Biochemist: The target is a PAS domain-containing protein: MAEYKGIERRLVFRLLDYWEKKKNGRKMPALDDIKASELGDDWDWCFLILLGDEGENATFHHVGSLIWPTDRSPLVGKEVSSCAEESLIKQATRFMPRVLELGVPVSIGGECLDGGDKLLYRSTLMPLSSDDEFVDALFGGANCRKVTNK

The starting minibinder is: MKTLDEIDDELFELAIELVKALAKHLGVDDKPGRYIYMEVASSGRSLIRIKYNGKKRYKAIATDVESGLKAMLASENYDGWESDEEFDFEDDDQ

The two are predicted to dock like this:
């Protein structure tokens, strides 16, 4: 009988495995390969970014409610660069230029600030391409645990 | 004192240099690995994981390129993602 090691508990690794599965022999998946229904509960920890021509004018297409609470000003449709406040989503998109440069997923974790709270977080940002050559979108995810102030 | 942004930038540059050093040692092209994973522990140590096409995986807790490369080569052919309990807060009920 196979041992437990095949069950992945960390969001970042589940998303990386999903991304790897969806690319199916290509360098990277297309945006249309990413299905909210397949991600299930993880979708609320995911986000999507659309890139303009030649990677310029990156804008949010989806931002999960567990990354960006619904009581904040919505990010969908706004430029990624317009998010100036310390936040989980700002930290999760910090390495977007490196993902574009390298054409591979980049993950980072540690501590960050969000709305005055100190968080332990993990995040990943993964490239997408409709033509398997030029990155035209990004698939990301992040989760966190608040550090209580006692 | 370094900011969190400065620490993250330094960690990423270390990871890139480790990817280059590892690729040179293995005799593969100089492109980055299939993905780069970096975490900074509350202890200030950095966990770096790199995957190359062909499913080889390398990991190190590193503060510099030389020691990191040695640790990564010692981890060659690690077959699965191990839960690194320092970073596995999804199972924490606290």
């Amino acid at each position: 009988m196979a041992e437990y090691k095949g069950i992945e508990r960390r969001l970042v690794f589940r998303l990386l495995d999903y991304w790897e599965k969806k690319k199916n022999g290509r360098k990277m998946p297309a945006l249309d390969d990413i299905k909210a229904s397949e991600l299930g509960d993880d979708w609320d920890w995911c986000f999507l970014i659309l890139l303009g021509d030649e990677g310029e004018n990156a804008t949010f297409h989806h931002v999960g409610s567990l990354i960006w609470p619904t009581d904040r000003s919505p990010l969908v449709g706004k430029e990624v660069s317009s998010c100036a406040e310390e936040s989980l989503i700002k930290q999760a998109t910090r390495f977007m230029p490196r993902v574009l440069e390298l054409g591979v997923p980049v993950s980072i974790g540690g501590e960050c600030l969000d709305g005055g709270d100190k968080l332990l977080y993990r995040s990943t940002l993964m490239p997408l391409s409709s033509d398997d050559e030029f990155v035209d979108a990004l698939f990301g995810g992040a989760n966190c645990r608040k550090v209580t102030n006692k | 004192m370094k900011t969190l942004d400065e620490i993250d930038d330094e960690l990423f540059e270390l990871a890139i240099e480790l990817v280059k050093a590892l690729a040179k040692h293995l005799g593969v092209d100089d492109k980055p690995g299939r993905y780069i994973y970096m975490e900074v522990a509350s202890s200030g140590r950095s966990l770096i994981r790199i995957k190359y096409n062909g499913k080889k995986r390398y990991k190190a807790i590193a503060t510099d390129v030389e020691s990191g490369l040695k640790a990564m080569l010692a981890s060659e052919n690690y077959d699965g993602w191990e839960s690194d309990e320092e970073f596995d807060f999804e199972d924490d009920d606290q």

Structural biologist: All structures and binding changes here are computed predictions, unconfirmed by measurement.

Biochemist: What does D8->M + F12->M do in the binder's first helix?

Structural biologist: It is predicted to strengthen binding greatly, giving the best design so far. M8 loses aspartate's hydrogen bond to target Q91 but still lies against F95 and I108. M12 keeps phenylalanine's contacts with target F95, R98 and V106. Removing a charge from this greasy patch plausibly helps, though neither mutation is tested alone.

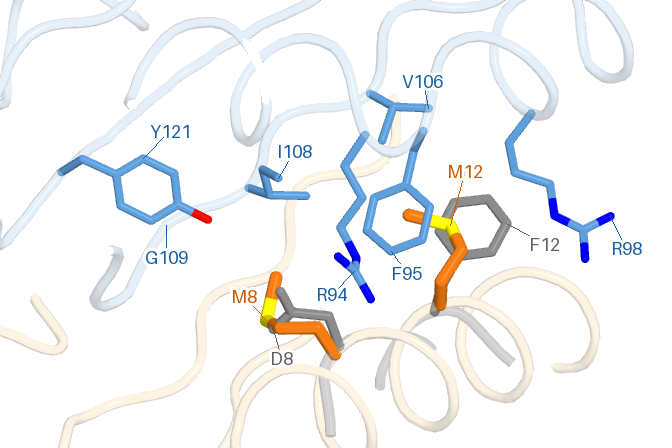
D8->M + F12->M near target F95, V106 and I108, with old side chains gray, new ones orange and target residues blue. Throughout, dashed lines are the polar contacts of just the one model drawn; the text goes by what most predictions agree on, which may be fewer bonds.

Biochemist: And adding K31->L + R34->F + Y37->D?

Structural biologist: Predicted binding is much stronger, so these carry forward too. Loop residue L31 reaches target L102, whereas lysine had no steady partner. On the first strand, F34 only grazes target V104 and P105, giving up a salt bridge to E20 but escaping the like charge of K23. D37 touches target S107, as tyrosine did. Added nonpolar contact and less repulsion may both contribute.

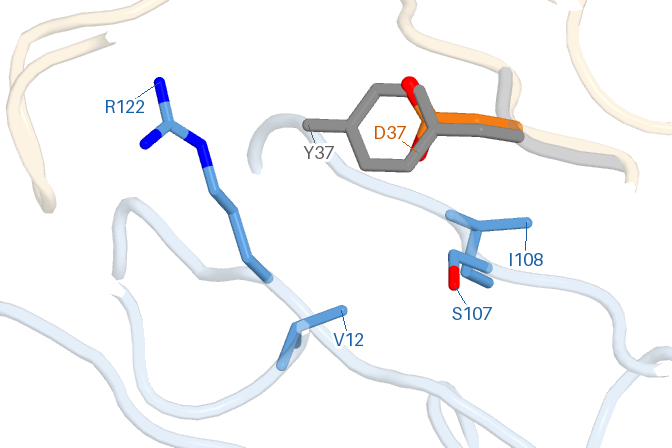
Y37->D near target S107 and R122.

Biochemist: What about I36->L + E82->K?

Structural biologist: Predicted affinity is about the same, so neither is kept. L36 preserves the strand's backbone hydrogen bonds to target P105 and S107 and its contact with V106. Position 82, in the third helix, merely brushes target R10 instead of F13.

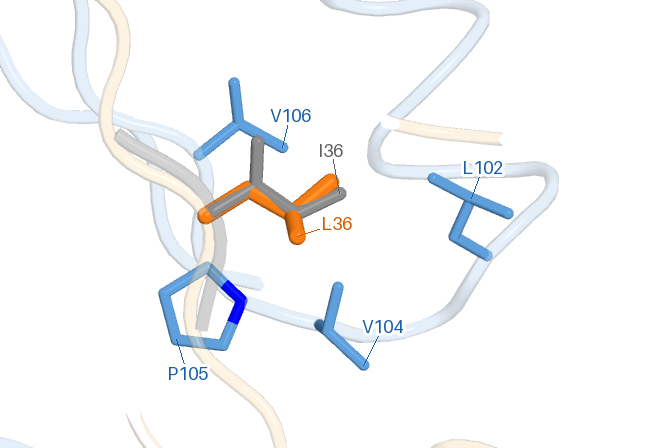
I36->L near target P105 and V106.

Biochemist: How does M8->W + I16->W + M38->W fare?

Structural biologist: It is predicted to bind far more weakly and is dropped. Both methionines lay against target F95 and I108, and the isoleucine against R98 and L102. Three tryptophans may overcrowd this surface, but the variant cannot be placed reliably enough to tell.

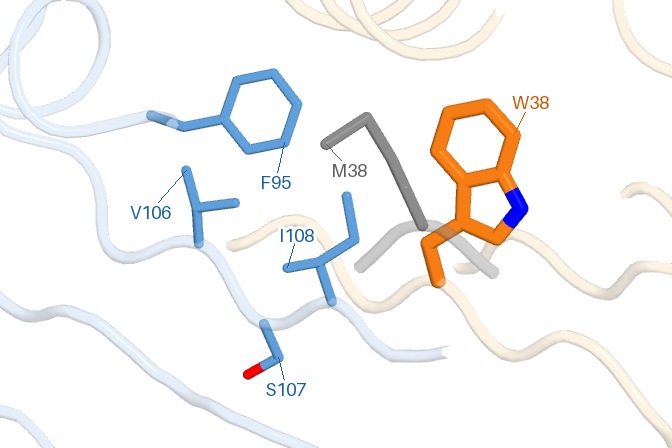
M38->W near target F95 and I108.

Biochemist: And F34->V + R49->Q, on the binder's strands?

Structural biologist: Predicted binding is essentially unchanged, and the pair is left out. V34 sits closer against target V104, while position 49 still lacks a steady partner. Binder Y35 gains target contacts, but L31 and P32 lose theirs, perhaps an even trade.

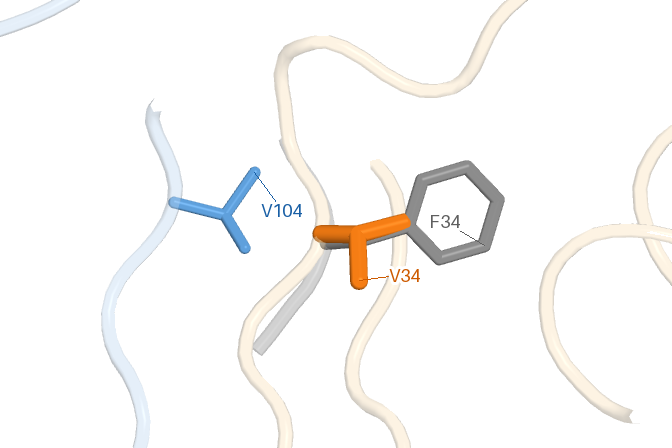
F34->V beside target V104.

Biochemist: What happens with D9->A + I16->R?

Structural biologist: Predicted affinity is much lower, so both are discarded. Alanine cannot keep the salt bridge to target R94, and arginine puts a positive charge where isoleucine met target R98 and L102. Repulsion is plausible, though no trustworthy bound structure emerges.

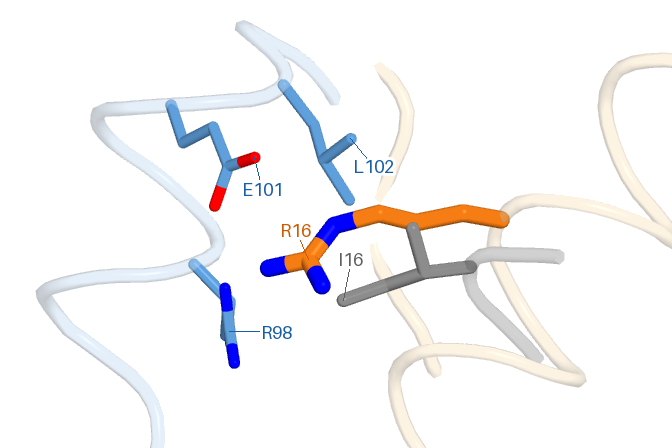
I16->R, overlaid on the earlier design's pose, near target R98, E101 and L102.

Biochemist: And E39->Y + V40->T + E90->Q?

Structural biologist: It is predicted to bind about as tightly and is not adopted. Y39 spreads over target G109, G110 and R122, where glutamate only grazed G109. T40 keeps its backbone hydrogen bond to target G109, which needs no particular side chain. Loop position 90 stays peripheral.

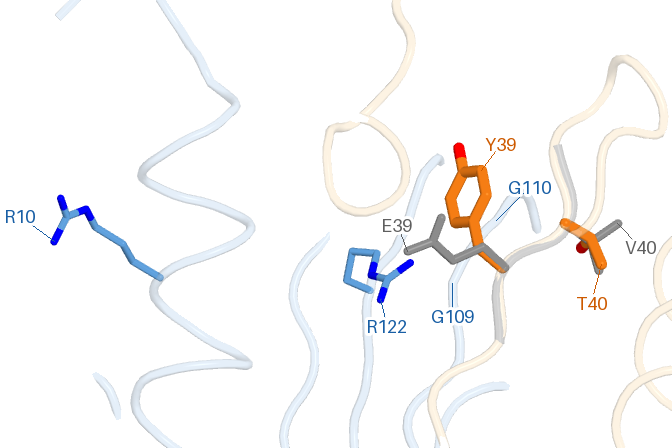
E39->Y + V40->T near target G109, G110 and R122.

Biochemist: What does D5->Y + M12->E do?

Structural biologist: It is predicted to weaken binding greatly and is set aside. Tyrosine cannot form aspartate's salt bridge to target R94, and glutamate brings charge to methionine's place against target F95 and V106. Burying that charge is probably costly, but the bound arrangement is uncertain.

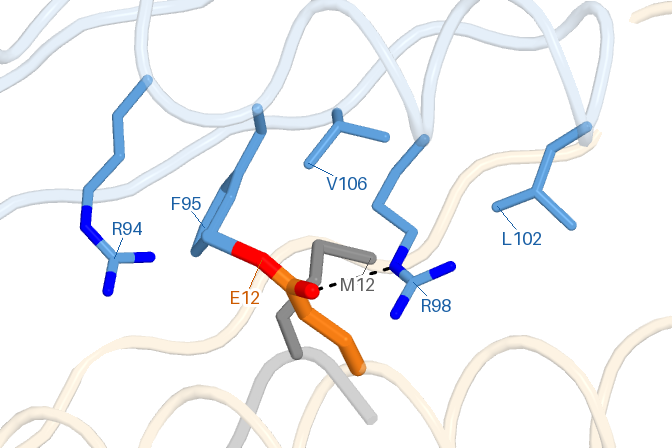
M12->E near target F95, R98 and V106.

Biochemist: How about L11->Q + I16->V in the first helix?

Structural biologist: This variant is predicted to bind more tightly and becomes the best design so far. The smaller V16 still touches target R98 and L102, and position 11 has no steady target contact either way. Elsewhere, binder E85 gains a salt bridge to target R10, while binder M8 and M38 lose contact with target I108. These mixed changes do not clearly explain the gain.

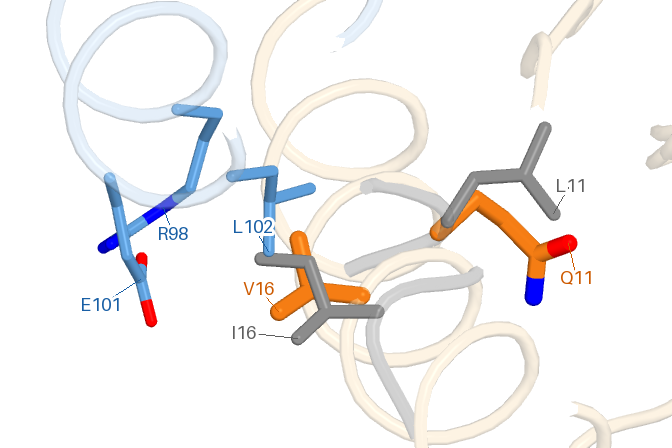
L11->Q + I16->V, with target R98, E101 and L102.

Biochemist: And F89->V + D91->E in the binder's tail?

Structural biologist: Predicted affinity holds level, so neither is retained. V89 keeps contact with target Y121 and R122, exchanging L120 for N143 and C144, which suggests the ring is dispensable. Position 91 still only skims the target.

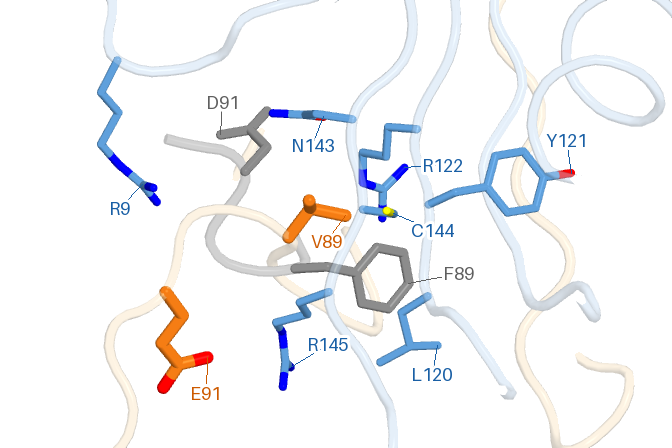
F89->V + D91->E near target Y121, R122 and R145.

Biochemist: What about M12->Y + R49->V?

Structural biologist: Predicted binding is far weaker, and the pair is dropped. Y12 keeps target F95 but exchanges V106 for R94 and I108, while binder M8 and M38 both lose target F95. Position 49 still has no steady contact. The bulky, polar-tipped ring may disturb the methionine cluster, though its effect is not isolated.

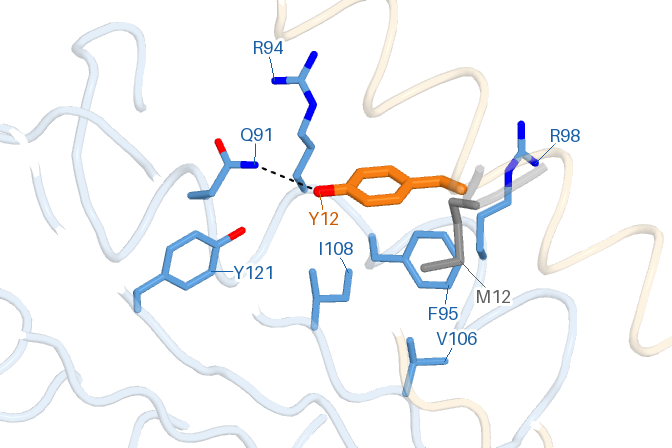
M12->Y near target R94, F95 and I108.

Biochemist: And E13->N + P32->H + D92->E?

Structural biologist: Predicted binding is much the same, so none carries forward. N13 holds target R98 through a hydrogen bond instead of a salt bridge. H32 rests against target K27 as proline did, and position 92 remains unengaged.

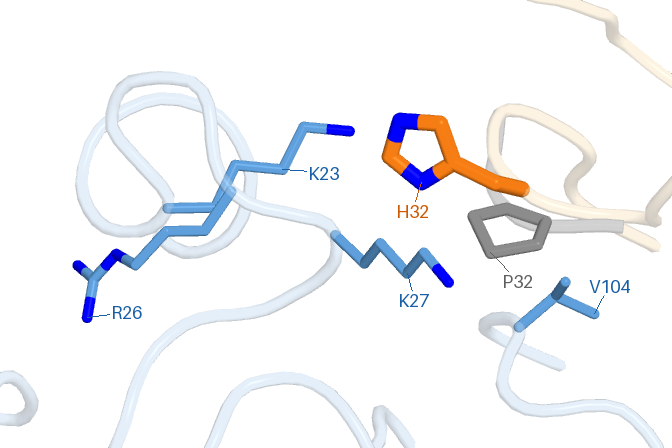
P32->H near target K27.

Biochemist: How does L4->K + E39->Q + K55->D fare?

Structural biologist: It is predicted to bind much more weakly and is discarded. K4 forms a salt bridge with target E111, which leucine leaned against. Q39 sits closer to target G109, and position 55, on the third strand, still lacks a partner. Binder D5 and Y35 lose hydrogen bonds to target Q91 and S107, but other contacts appear, leaving so large a drop unexplained.

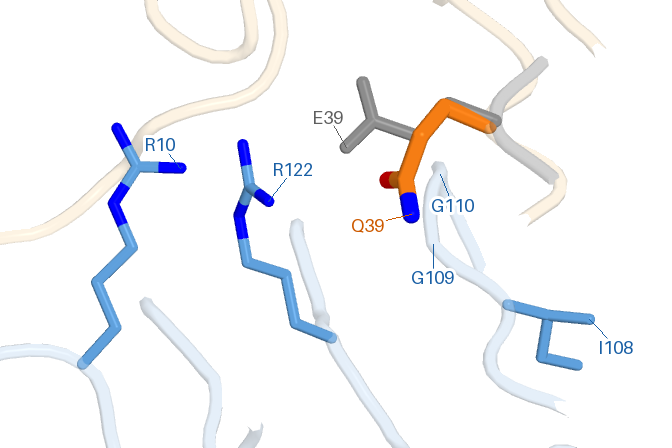
E39->Q near target G109 and R122.

Biochemist: What about D5->N + E13->D + E39->R?

Structural biologist: Predicted affinity is similar, and the best design so far stands. N5 loses its salt bridge to target R94 but still touches it, keeps the hydrogen bond to Q91 and avoids the like charge of E86. D13 preserves the bridge to target R98. R39 meets target G109 and the similarly charged R122. The binder also shifts, losing its W81 contact with target F13.

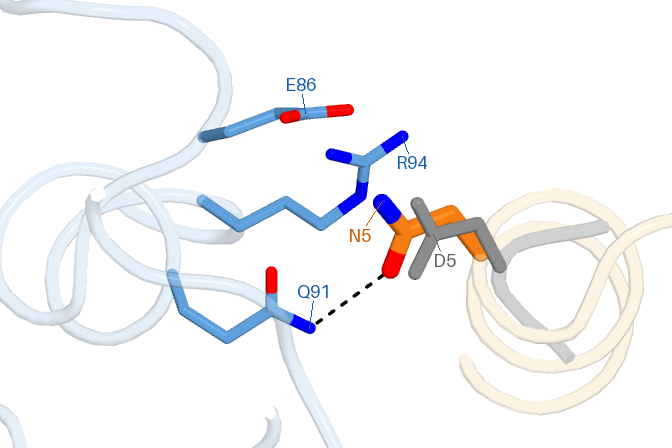
D5->N near target E86, Q91 and R94.

Biochemist: And D5->N + M38->V + E85->D?

Structural biologist: Predicted binding hardly changes, so these are left out. N5 behaves as before. V38 loses contact with target F95 but keeps the backbone hydrogen bonds to S107 and G109. Position 85 switches its salt bridge from target R10 to R122.

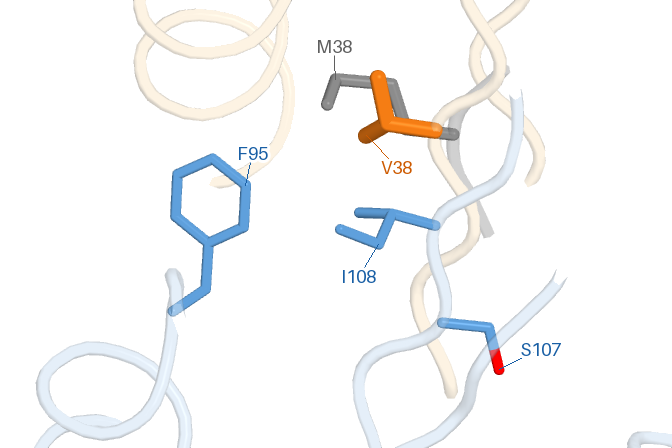
M38->V near target F95, S107 and I108.

Biochemist: What does D9->I + I36->V do?

Structural biologist: It leaves predicted affinity about level and is not kept. I9 forfeits the salt bridge to target R94, suggesting that bridge is not essential. The shorter V36 no longer reaches target V106, but its backbone pairing survives.

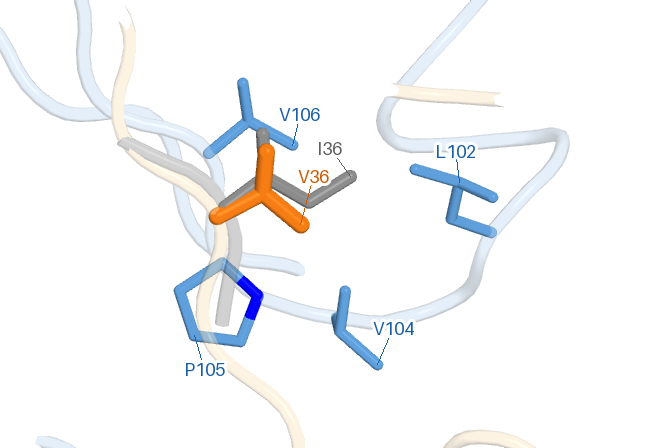
I36->V near target P105 and V106.

Biochemist: And D5->N + P32->H + D92->E?

Structural biologist: It is predicted to bind about equally well and is not adopted. N5 again keeps target Q91 and R94 without the salt bridge, and H32 keeps target K27. Previously unengaged, position 92 now forms a salt bridge with target R145, with no evident net benefit.

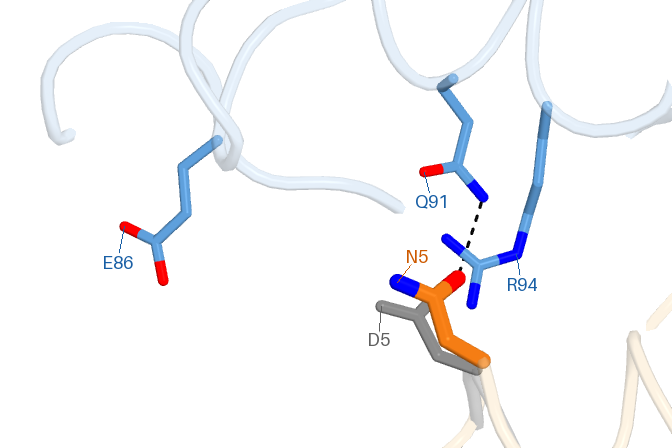
D5->N beside target E86, Q91 and R94.

Biochemist: Which design is best overall?

Structural biologist: The one carrying D8->M + L11->Q + F12->M + I16->V + K31->L + R34->F + Y37->D, which is predicted to bind far more tightly than the start: MKTLDEIMDEQMELAVELVKALAKHLGVDDLPGFYIDMEVASSGRSLIRIKYNGKKRYKAIATDVESGLKAMLASENYDGWESDEEFDFEDDDQ

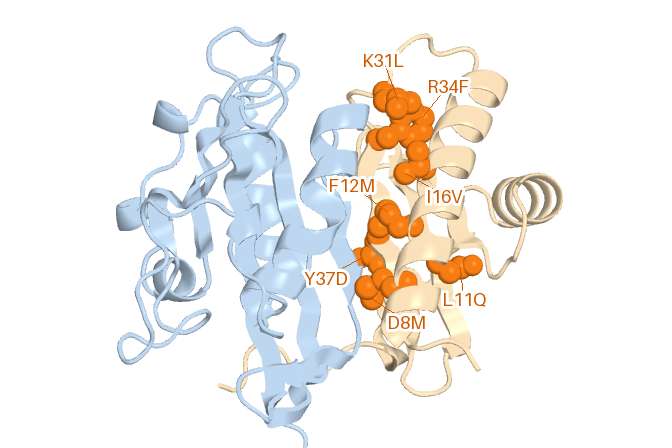
The final complex, with the target pale blue, the binder pale orange and side chains that differ from the start as orange spheres.

Biochemist: What does this target want from a binder?

Structural biologist: The predictions favor moderately sized nonpolar side chains over target F95, L102 and V106: methionines at binder positions 8 and 12, valine at 16 and leucine at 31. Alongside, binder positions 36, 38 and 40 pair through their backbones with target P105, S107 and G109, and tolerate modest side-chain changes. Binder acids at 5, 9 and 13 complement target R94 and R98, though each salt bridge appears dispensable, and either phenylalanine or valine at 89 suits target Y121 and R122.

The predictions disfavor combined tryptophans at binder positions 8, 16 and 38, glutamate or tyrosine at 12, arginine at 16, and L4->K + E39->Q + K55->D. Because these mutations all come in groups, any verdict on a single one remains an inference.